An asparagine on one of the target's helices sits amid the site, with a phenylalanine, a tyrosine and a loop carrying a lysine nearby. The target is a putative restriction endonuclease domain-containing protein from Lewinellaceae, and the binder is a nanobody. All structures and outcomes here come from computation, not measurement.

Target sequence: MTALPMQSVAPRDINLGALGIQPFKITLERYTALIDAGFLDENDKVELIFGQLVEIMPVGKKHGDCIDDLNDFFTPQYFKTHRCRVQNPVNLAHNSQPEPDFALINRASYAQRDGNPIVDDIDLLIEVSDSTLSFDRTIKTNLYAYSGVNEYWIVNLVENVIEVHLSPDLKSGLYNSVSRFGLEEQFESPFCGRVSVKELIKL

Starting nanobody: EVQLVESGGGLVQAGGSLRLSCVASGIDLSGSTLAWYRQPPGNERDWVATILFWLETYADSVKGRFTVSRDNAKNTLYLQMNSLEPEDTATYYCWDNLNFIWGQGTLVTVSS

Modelled complex:
């Protein structure tokens, strides 16, 4: 992605990719070892994406309220069969451990998991975006498709739409079905059935 | 106006090469996931290649013959097509996955 809008009070960041310099790639195993040894923790505000440490941007009020609204919508309906995992890690393909804003984790399959959830445990994954230049809209979409996440939503708070991604193609890293639904629209979710956008994007 | 414009298509003999370009205007392609698709005559659109930063992936039918690349300074996506076969005949489209924009297509015809 030209992912997220970023502001810095420090000197402008150097774009090593534009200089032809390749960053060192970190395996998921090595990343996990750094966390287990205490060299990385939640105060570092990072996630691992395609072997790269990526800074997690602070969430604003609108973003946080949307996550709260998602929790209010999903938890009463699904708490017996799913964990509503909020901004906590999942282990995906290509040396990646993102922290999705919201994920429906199947309790039955996850109960057998030693470690963080994997793609087989994820029935629905949601990222909330309050910017059109979101890293989550480009890089994370490709990660989730390459990993086989069957249903992926972007709740786009800038345009007030839900972008529904279905039928991941693990070879292309793209979704075969991408649909956008505005505030006055409804859509059919393979996971949860008919959804009205205004139930999830509250103005 | 935001648009993607492909060029470089044409008629080529089997075994030949072509280089396709996709130039963006009104948007910045740097950081976007970009892809090439193709639509053979009378068939559905098929994925060809994806480029995402340092990660490139290819359809099995073109692997080893086609190379996707980008030049961020020129705001341009490229597809180098070598060892072309008649089965490569199609209209080629570029796709910007960030902005959900297709190009208009460029026709490639590979003759026996």
């Amino acid at each position: 992605m030209t992912a997220l809008p970023m502001q810095s009070v420090a000197p402008r960041d150097i774009n090593l990719g534009a200089l032809g310099i390749q960053p060192f790639k970190i395996t998921l195993e090595r990343y996990t070892a750094l966390i287990d040894a205490g060299f990385l923790d939640e105060n570092d505000k990072v996630e691992l994406i395609f072997g790269q440490l990526v800074e997690i941007m602070p969430v604003g009020k609108k973003h946080g309220d949307c996550i709260d609204d998602l929790n209010d919508f999903f938890t009463p309906q699904y708490f017996k069969t799913h964990r509503c995992r909020v901004q906590n890690p999942v282990n995906l393909a290509h040396n990646s451990q993102p922290e999705p804003d919201f994920a429906l984790i199947n309790r039955a399959s996850y109960a057998q998991r030693d470690g963080n959830p994997i793609v087989d445990d994820i029935d629905l994954l949601i990222e909330v975006s309050d910017s059109t230049l979101s890293f989550d809209r480009t890089i994370k979409t490709n990660l989730y498709a390459y990993s086989g996440v069957n249903e992926y939503w972007i709740v786009n708070l800038v345009e007030n739409v839900i972008e529904v991604h279905l039928s991941p193609d693990l070879k292309s890293g793209l979704y075969n079905s991408v649909s956008r639904f505005g505030l006055e629209e409804q859509f059919e979710s393979p996971f949860c059935g008919r959804v009205s956008v205004k139930e999830l994007i509250k103005l | 106006e935001v648009q993607l414009v492909e060029s470089g298509g044409g008629l080529v003999q089997a075994g030949g090469s072509l280089r396709l370009s996709c130039v963006a205007s009104g948007i910045d392609l740097s950081g976007s996931t970009l892809a090439w698709y193709r639509q053979p005559p009378g068939n559905e659109r098929d994925w060809v290649a994806t480029i995402l930063f340092w990660l490139e992936t290819y359809a099995d039918s073109v692997k080893g013959r086609f190379t996707v690349s980008r030049d961020n300074a020129k705001n341009t996506l490229y597809l180098q097509m070598n060892s072309l076969e008649p089965e490569d005949t199609a209209t080629y489209y570029c796709w910007d996955n960030l902005n959900f924009i297709w190009g208009q297509g460029t026709l490639v015809t590979v003759s026996s």

Numbering runs sequentially along each chain rather than by an antibody scheme. The asparagine is the target's Asn142, which starts out hydrogen-bonded to binder Thr33 in CDR1. CDR2 covers the target's Phe50, Ile139 and Tyr146, CDR3 reaches its Thr138, Leu174 and Val178, and framework Asp60 forms a salt bridge with its Lys171. Each variant is built on the running best and compared with it.

## Variant 1: Leu55Ile

With Leu55Ile, predicted target engagement is comparable to that of the starting design. In CDR2, Leu55 lies against the target's Phe50 and Tyr146. Isoleucine, equally hydrophobic but branched nearer the backbone, keeps only Phe50, and binder Leu98 leaves target Thr138. The swap is not kept.

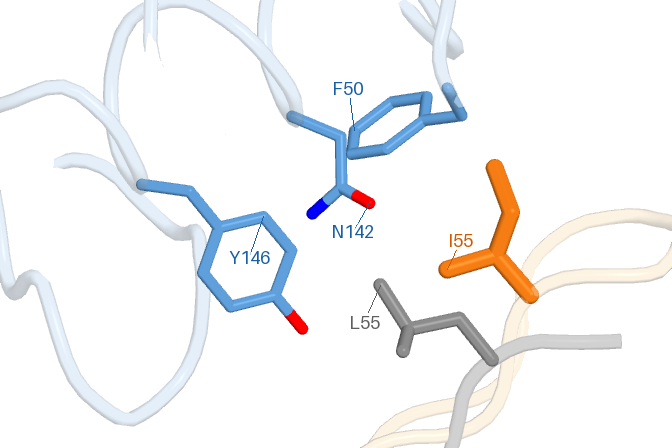
Leu55Ile beside target Phe50, Asn142 and Tyr146, with the old side chain gray, the new one orange and target residues blue. Each close-up shows one of several predicted models, with close polar atoms joined by dashes; the text counts only contacts that most of the models share.

## Variant 2: Leu52Val

Against the target, Leu52Val makes for a better predicted binder. Valine keeps the leucine's CDR2 contacts with target Phe50, Ile139 and Asn142. Binder Phe53 now also reaches target Phe50, and the backbone of binder Gly31 hydrogen-bonds to target Thr138. The shorter side chain may let the loops settle closer. This becomes the running best.

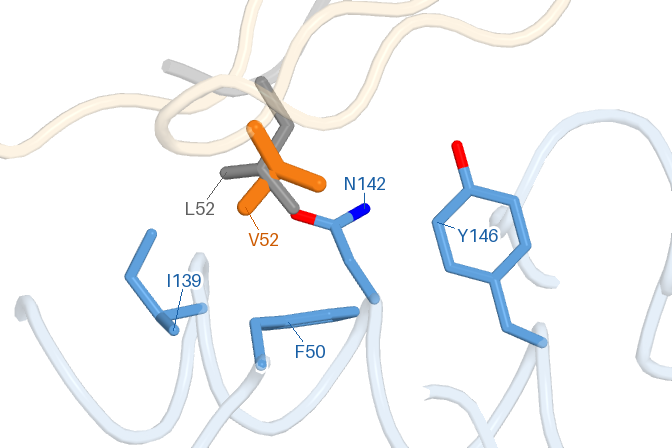
Leu52Val with target Phe50, Ile139, Asn142 and Tyr146.

## Variant 3: Val52Phe/Phe53Gln

The computed verdict on Val52Phe/Phe53Gln is detrimental. Both original residues rest on the target's hydrophobic Phe50 and Ile139, and the variant has no reliable placement on the target. A ring at 52 may crowd this patch, or a polar amide at 53 may cover it poorly. Neither swap is kept.

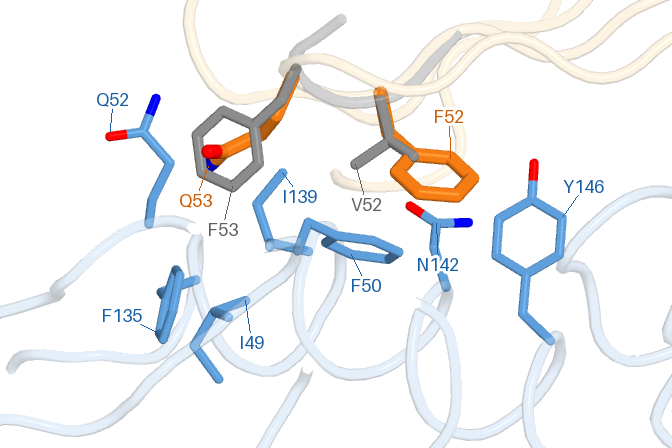
Val52Phe/Phe53Gln laid onto the earlier design's pose, near target Phe50, Ile139 and Asn142.

## Variant 4: Val52Trp/Trp54Tyr

Think of Val52Trp/Trp54Tyr as a large downgrade to predicted binding. Again no trustworthy complex emerges. Tryptophan may be too big for the space valine fills, while tyrosine offers less surface than Trp54 spreads over target Pro23, Lys25 and Gln52. Either could be responsible, and both are dropped.

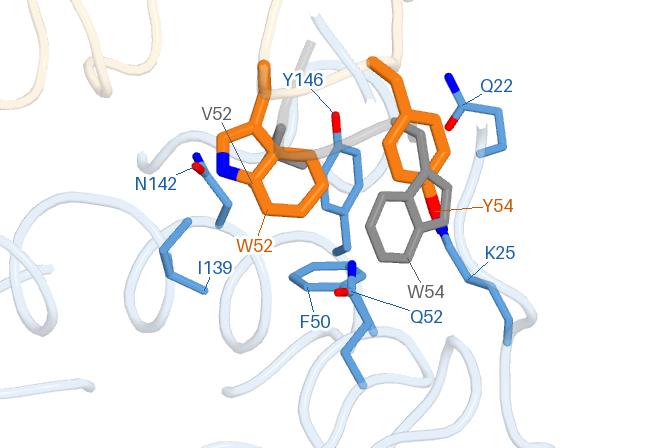
Val52Trp/Trp54Tyr with target Lys25, Phe50, Gln52 and Ile139.

## Variant 5: Leu55Ile/Thr57Ser/Asn97Gln

Here is what Leu55Ile/Thr57Ser/Asn97Gln does: it raises predicted affinity greatly. In CDR3, Asn97 only rests against target Leu174, whereas the longer glutamine hydrogen-bonds to target Asn142 and the backbone of Arg137.

The CDR2 swaps shed contacts. Ile55 keeps target Phe50 but leaves His94 and Tyr146, and Ser57 holds Tyr146 but loses the bond to the Lys171 backbone. The contacts gained in variant 2 also go. Glutamine's bonds are a plausible source of the gain, though no variant isolates them. All three swaps enter the running best.

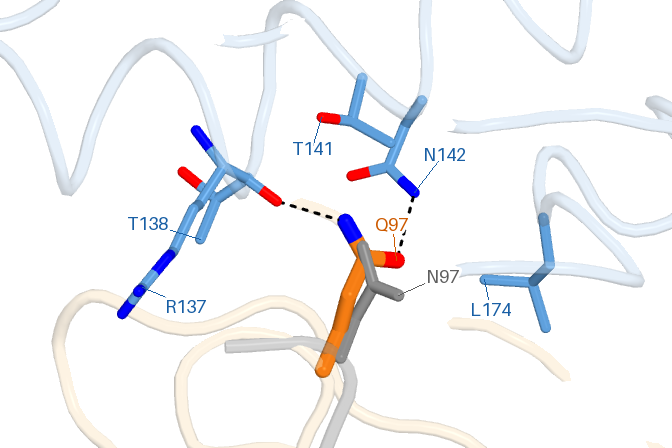
Asn97Gln with target Arg137, Thr138, Asn142 and Leu174.

## Variant 6: Phe53Ile/Trp54Gln

Phe53Ile/Trp54Gln reduces predicted engagement. Isoleucine still meets target Ile139, as Phe53 does. Gln54, however, merely grazes target Gln22, giving up the tryptophan's hold on Pro23, Lys25 and Gln52. Losing that broad ring is the likelier cost, and the pair is not kept.

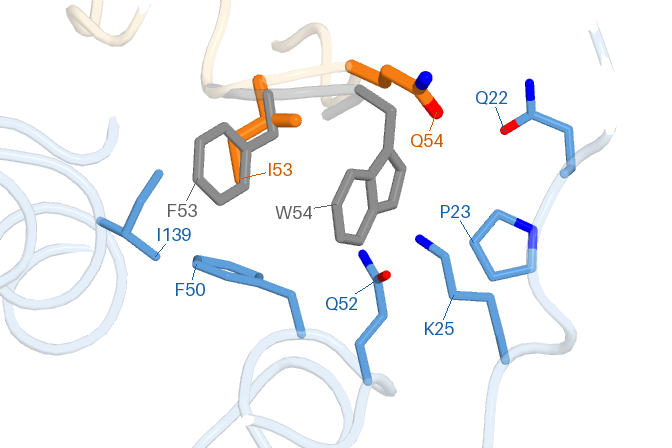
Phe53Ile/Trp54Gln with target Gln22, Pro23, Lys25, Gln52 and Ile139.

## Variant 7: Val52Leu/Ser57His

Val52Leu/Ser57His makes for a much worse binder in the prediction. The contacts do not explain this: position 52 still touches target Ile139 and Asn142, and position 57 still lies against and hydrogen-bonds to target Tyr146. Both new side chains are larger, so crowding is possible. Val52 and Ser57 stay.

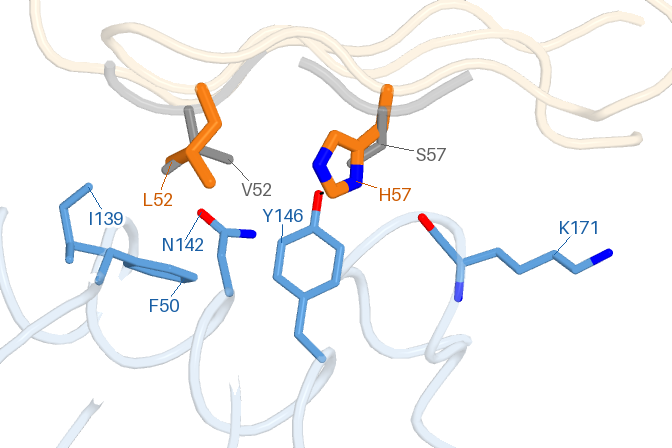
Val52Leu/Ser57His with target Ile139, Asn142 and Tyr146.

## Variant 8: Thr33Trp

For Thr33Trp, the modelled verdict is strongly detrimental. Tryptophan spreads across target Thr138, Thr141, Asn142 and Leu174, but loses threonine's hydrogen bond to Asn142, and the binder shifts. The salt bridge from binder Asp60 breaks, as does the bond from Gln97 to the target's Arg137 backbone. New hydrophobic contacts apparently cannot repay the lost polar ones, so Thr33 stays.

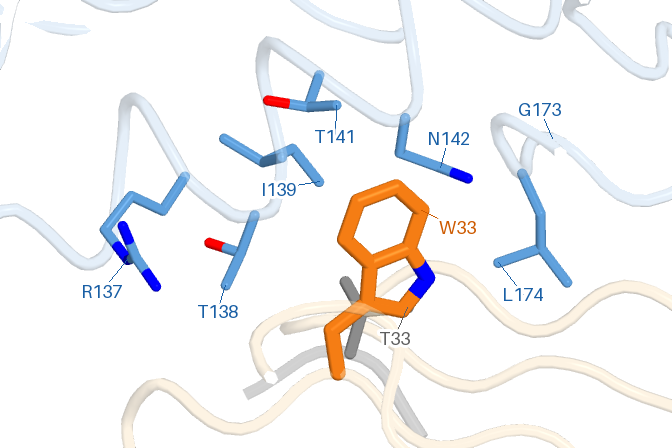
Thr33Trp with target Thr138, Thr141, Asn142 and Leu174.

## Variant 9: Thr33Val/Phe53Ile

Thr33Val/Phe53Ile amounts to a steep downgrade in expected binding. Valine has threonine's shape without its hydroxyl, and it touches target Thr138 instead of bonding to Asn142. Binder Gln97 loses its bond to Asn142 too, while Ile53 keeps the contact with target Ile139. This suggests that the hydroxyl matters, though the swap at 53 may contribute. Both are dropped.

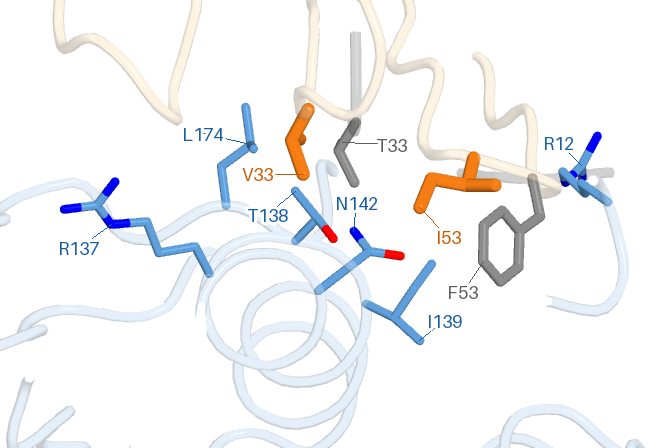
Thr33Val/Phe53Ile with target Thr138, Ile139 and Asn142.

## Variant 10: Thr50Ser

Thr50Ser lowers predicted affinity sharply. This CDR2 residue hydrogen-bonds to the backbone of target Ser172 before and after the swap. Nearby, binder Val52 gains contact with target Tyr146 while Ser57 stops resting on it. Threonine's methyl may steady the loop, but such small changes hardly explain the size of the drop. Thr50 stays.

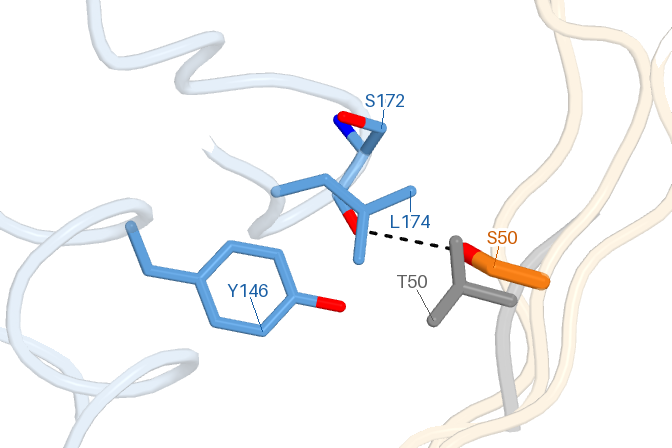
Thr50Ser with target Tyr146, Ser172 and Leu174.

## Variant 11: Gly31Ser/Leu98Tyr

Under Gly31Ser/Leu98Tyr, computed engagement is reduced. Leu98 in CDR3 lies along the target helix at Ser134, Arg137 and Thr138. Tyrosine instead hydrogen-bonds to target Arg137, Glu163 and Arg180, while Ser31 meets target Ser134. The binder shifts, Thr33 loses target Asn142, and Gln97 loses the Arg137 backbone. The new bonds seem to come at the expense of more useful ones, and the pair is not kept.

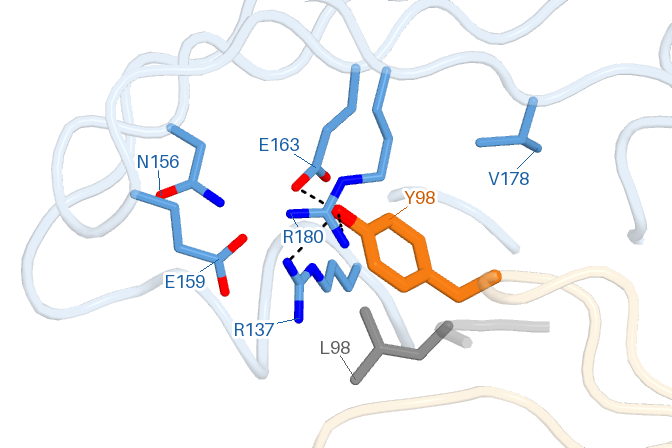
Leu98Tyr with target Arg137, Glu163, Val178 and Arg180, the old binder laid onto the new pose.

## Variant 12: Gly31Ser/Leu34Phe

Gly31Ser/Leu34Phe yields a better predicted binder. Neither CDR1 position does much directly: 31 only brushes target Thr138, and 34 has no lasting target contact, before or after. Elsewhere, binder Ile55 regains target Tyr146, Ser57 bonds to the target's Lys171 backbone, and framework Asn72 bonds to its Gly17 backbone, while binder Phe100 leaves Arg137. The swaps may reshape the loop or its support. Both join the running best.

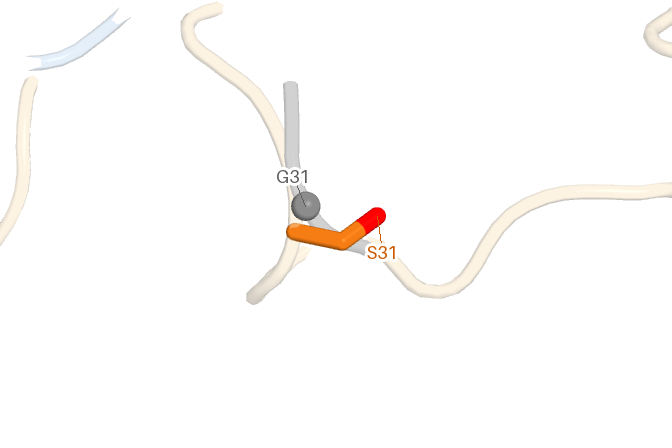
Gly31Ser, with no target residue close enough to be drawn.

## Variant 13: Thr33His/Trp54Tyr/Phe100Val

The prediction judges Thr33His/Trp54Tyr/Phe100Val highly detrimental. No dependable binding position is found. The swaps remove the hydroxyl that bonds to target Asn142, shrink the ring over target Pro23, Lys25, Phe50 and Gln52, and take away the ring on target Val178. Their effects cannot be separated, and none is kept.

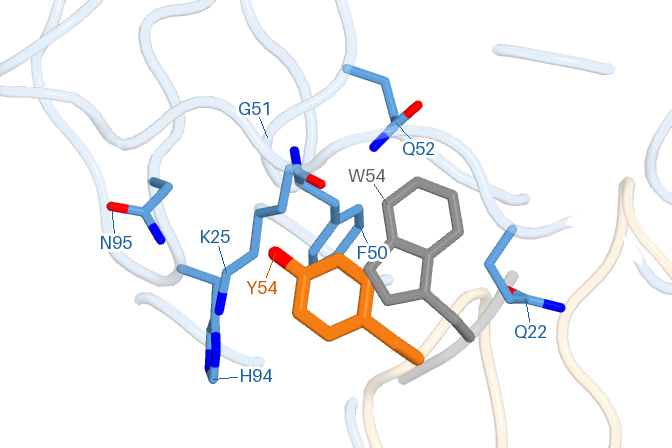
Trp54Tyr with target Lys25, Phe50 and Gln52.

## Variant 14: Phe53Met/Gln97Tyr

Count Phe53Met/Gln97Tyr as a major downgrade to modelled binding. Methionine keeps target Ile139 but not Phe50. Tyr97 abandons glutamine's bonds to target Arg137 and Asn142, bonding instead to His165 and the Tyr175 backbone. The binder moves, and Thr33 loses Asn142. As in variant 11, a CDR3 tyrosine appears to draw the binder out of register with the helix. Both swaps are dropped.

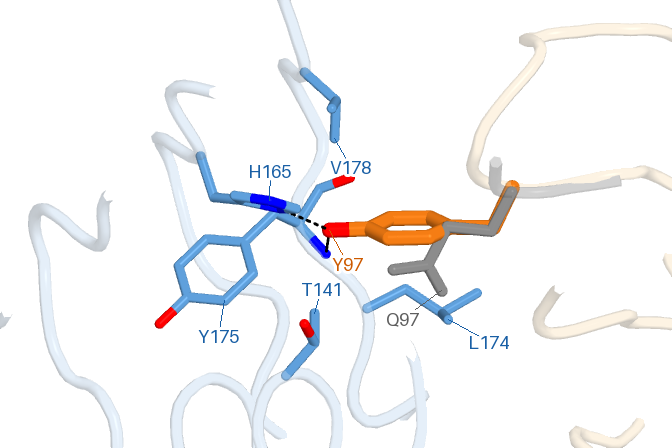
Gln97Tyr with target His165, Leu174, Tyr175 and Val178, the old binder laid onto the new pose.

## Variant 15: Ser30Gly

Ser30Gly leaves predicted affinity about unchanged. Ser30 in CDR1 only skims target Asn15, and glycine makes no stable contact. Binder Asn72 also lets go of target Gly17 and Ala18, suggesting that this edge contributes little. The running best keeps Ser30.

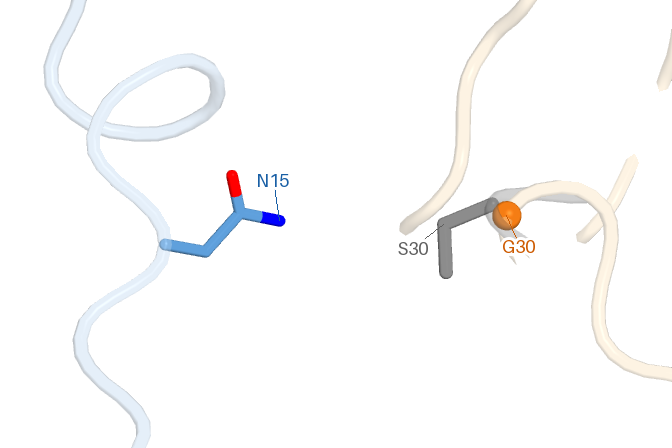
Ser30Gly beside target Asn15.

## Variant 16: Leu98Ile/Phe100Gly

With Leu98Ile/Phe100Gly, predicted engagement falls far below the running best. Ile98 leaves target Ser134 and Thr138, touching Arg137 and Glu163 instead. Glycine loses the phenylalanine's contact with target Val178, and binder Asn72 again releases Gly17 and Ala18. Thinner hydrophobic cover from CDR3 is a likely cause, with either swap possibly responsible. Neither is kept.

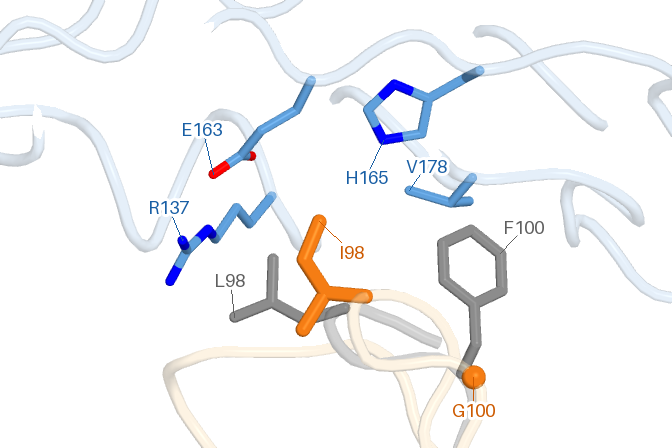
Leu98Ile/Phe100Gly with target Arg137, Glu163 and Val178, the old binder laid onto the new pose.

## The final design

The best design overall is variant 12, carrying Gly31Ser/Leu34Phe/Leu52Val/Leu55Ile/Thr57Ser/Asn97Gln. It is predicted to bind far better than the start, with a confidently modelled interface.

Final sequence: EVQLVESGGGLVQAGGSLRLSCVASGIDLSSSTFAWYRQPPGNERDWVATIVFWIESYADSVKGRFTVSRDNAKNTLYLQMNSLEPEDTATYYCWDQLNFIWGQGTLVTVSS

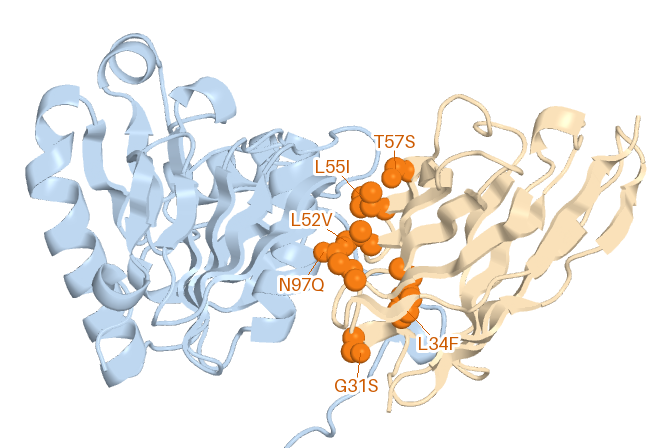
The final complex, with the target pale blue, the binder pale orange and side chains that differ from the start as orange spheres.

## What the target wants

The predictions favor polar partners for the target's Asn142: threonine at binder position 33, and glutamine at 97, which also reaches the Arg137 backbone. In CDR2 they favor threonine at 50 against target Ser172, a compact valine at 52, and a small hydroxyl at 57 beside target Tyr146. Binder Phe53, Trp54 and Ile55 supply hydrophobic cover around target Phe50, with leucine comparable at 55 early on.

The favored design also keeps Leu98 along the target helix, Phe100 on target Val178 and Asp60 paired with target Lys171. Ser31 and Phe34 help as a pair, apparently indirectly. Several of these preferences rest on combined swaps and remain tentative.

The predictions argue against enlarging 52, replacing either Thr33 or Thr50, and stripping the rings from 54 or 100. Large aromatics at 33, 97 or 98 are also best avoided, since their new contacts come with a shifted binder and lost hydrogen bonds to the target helix.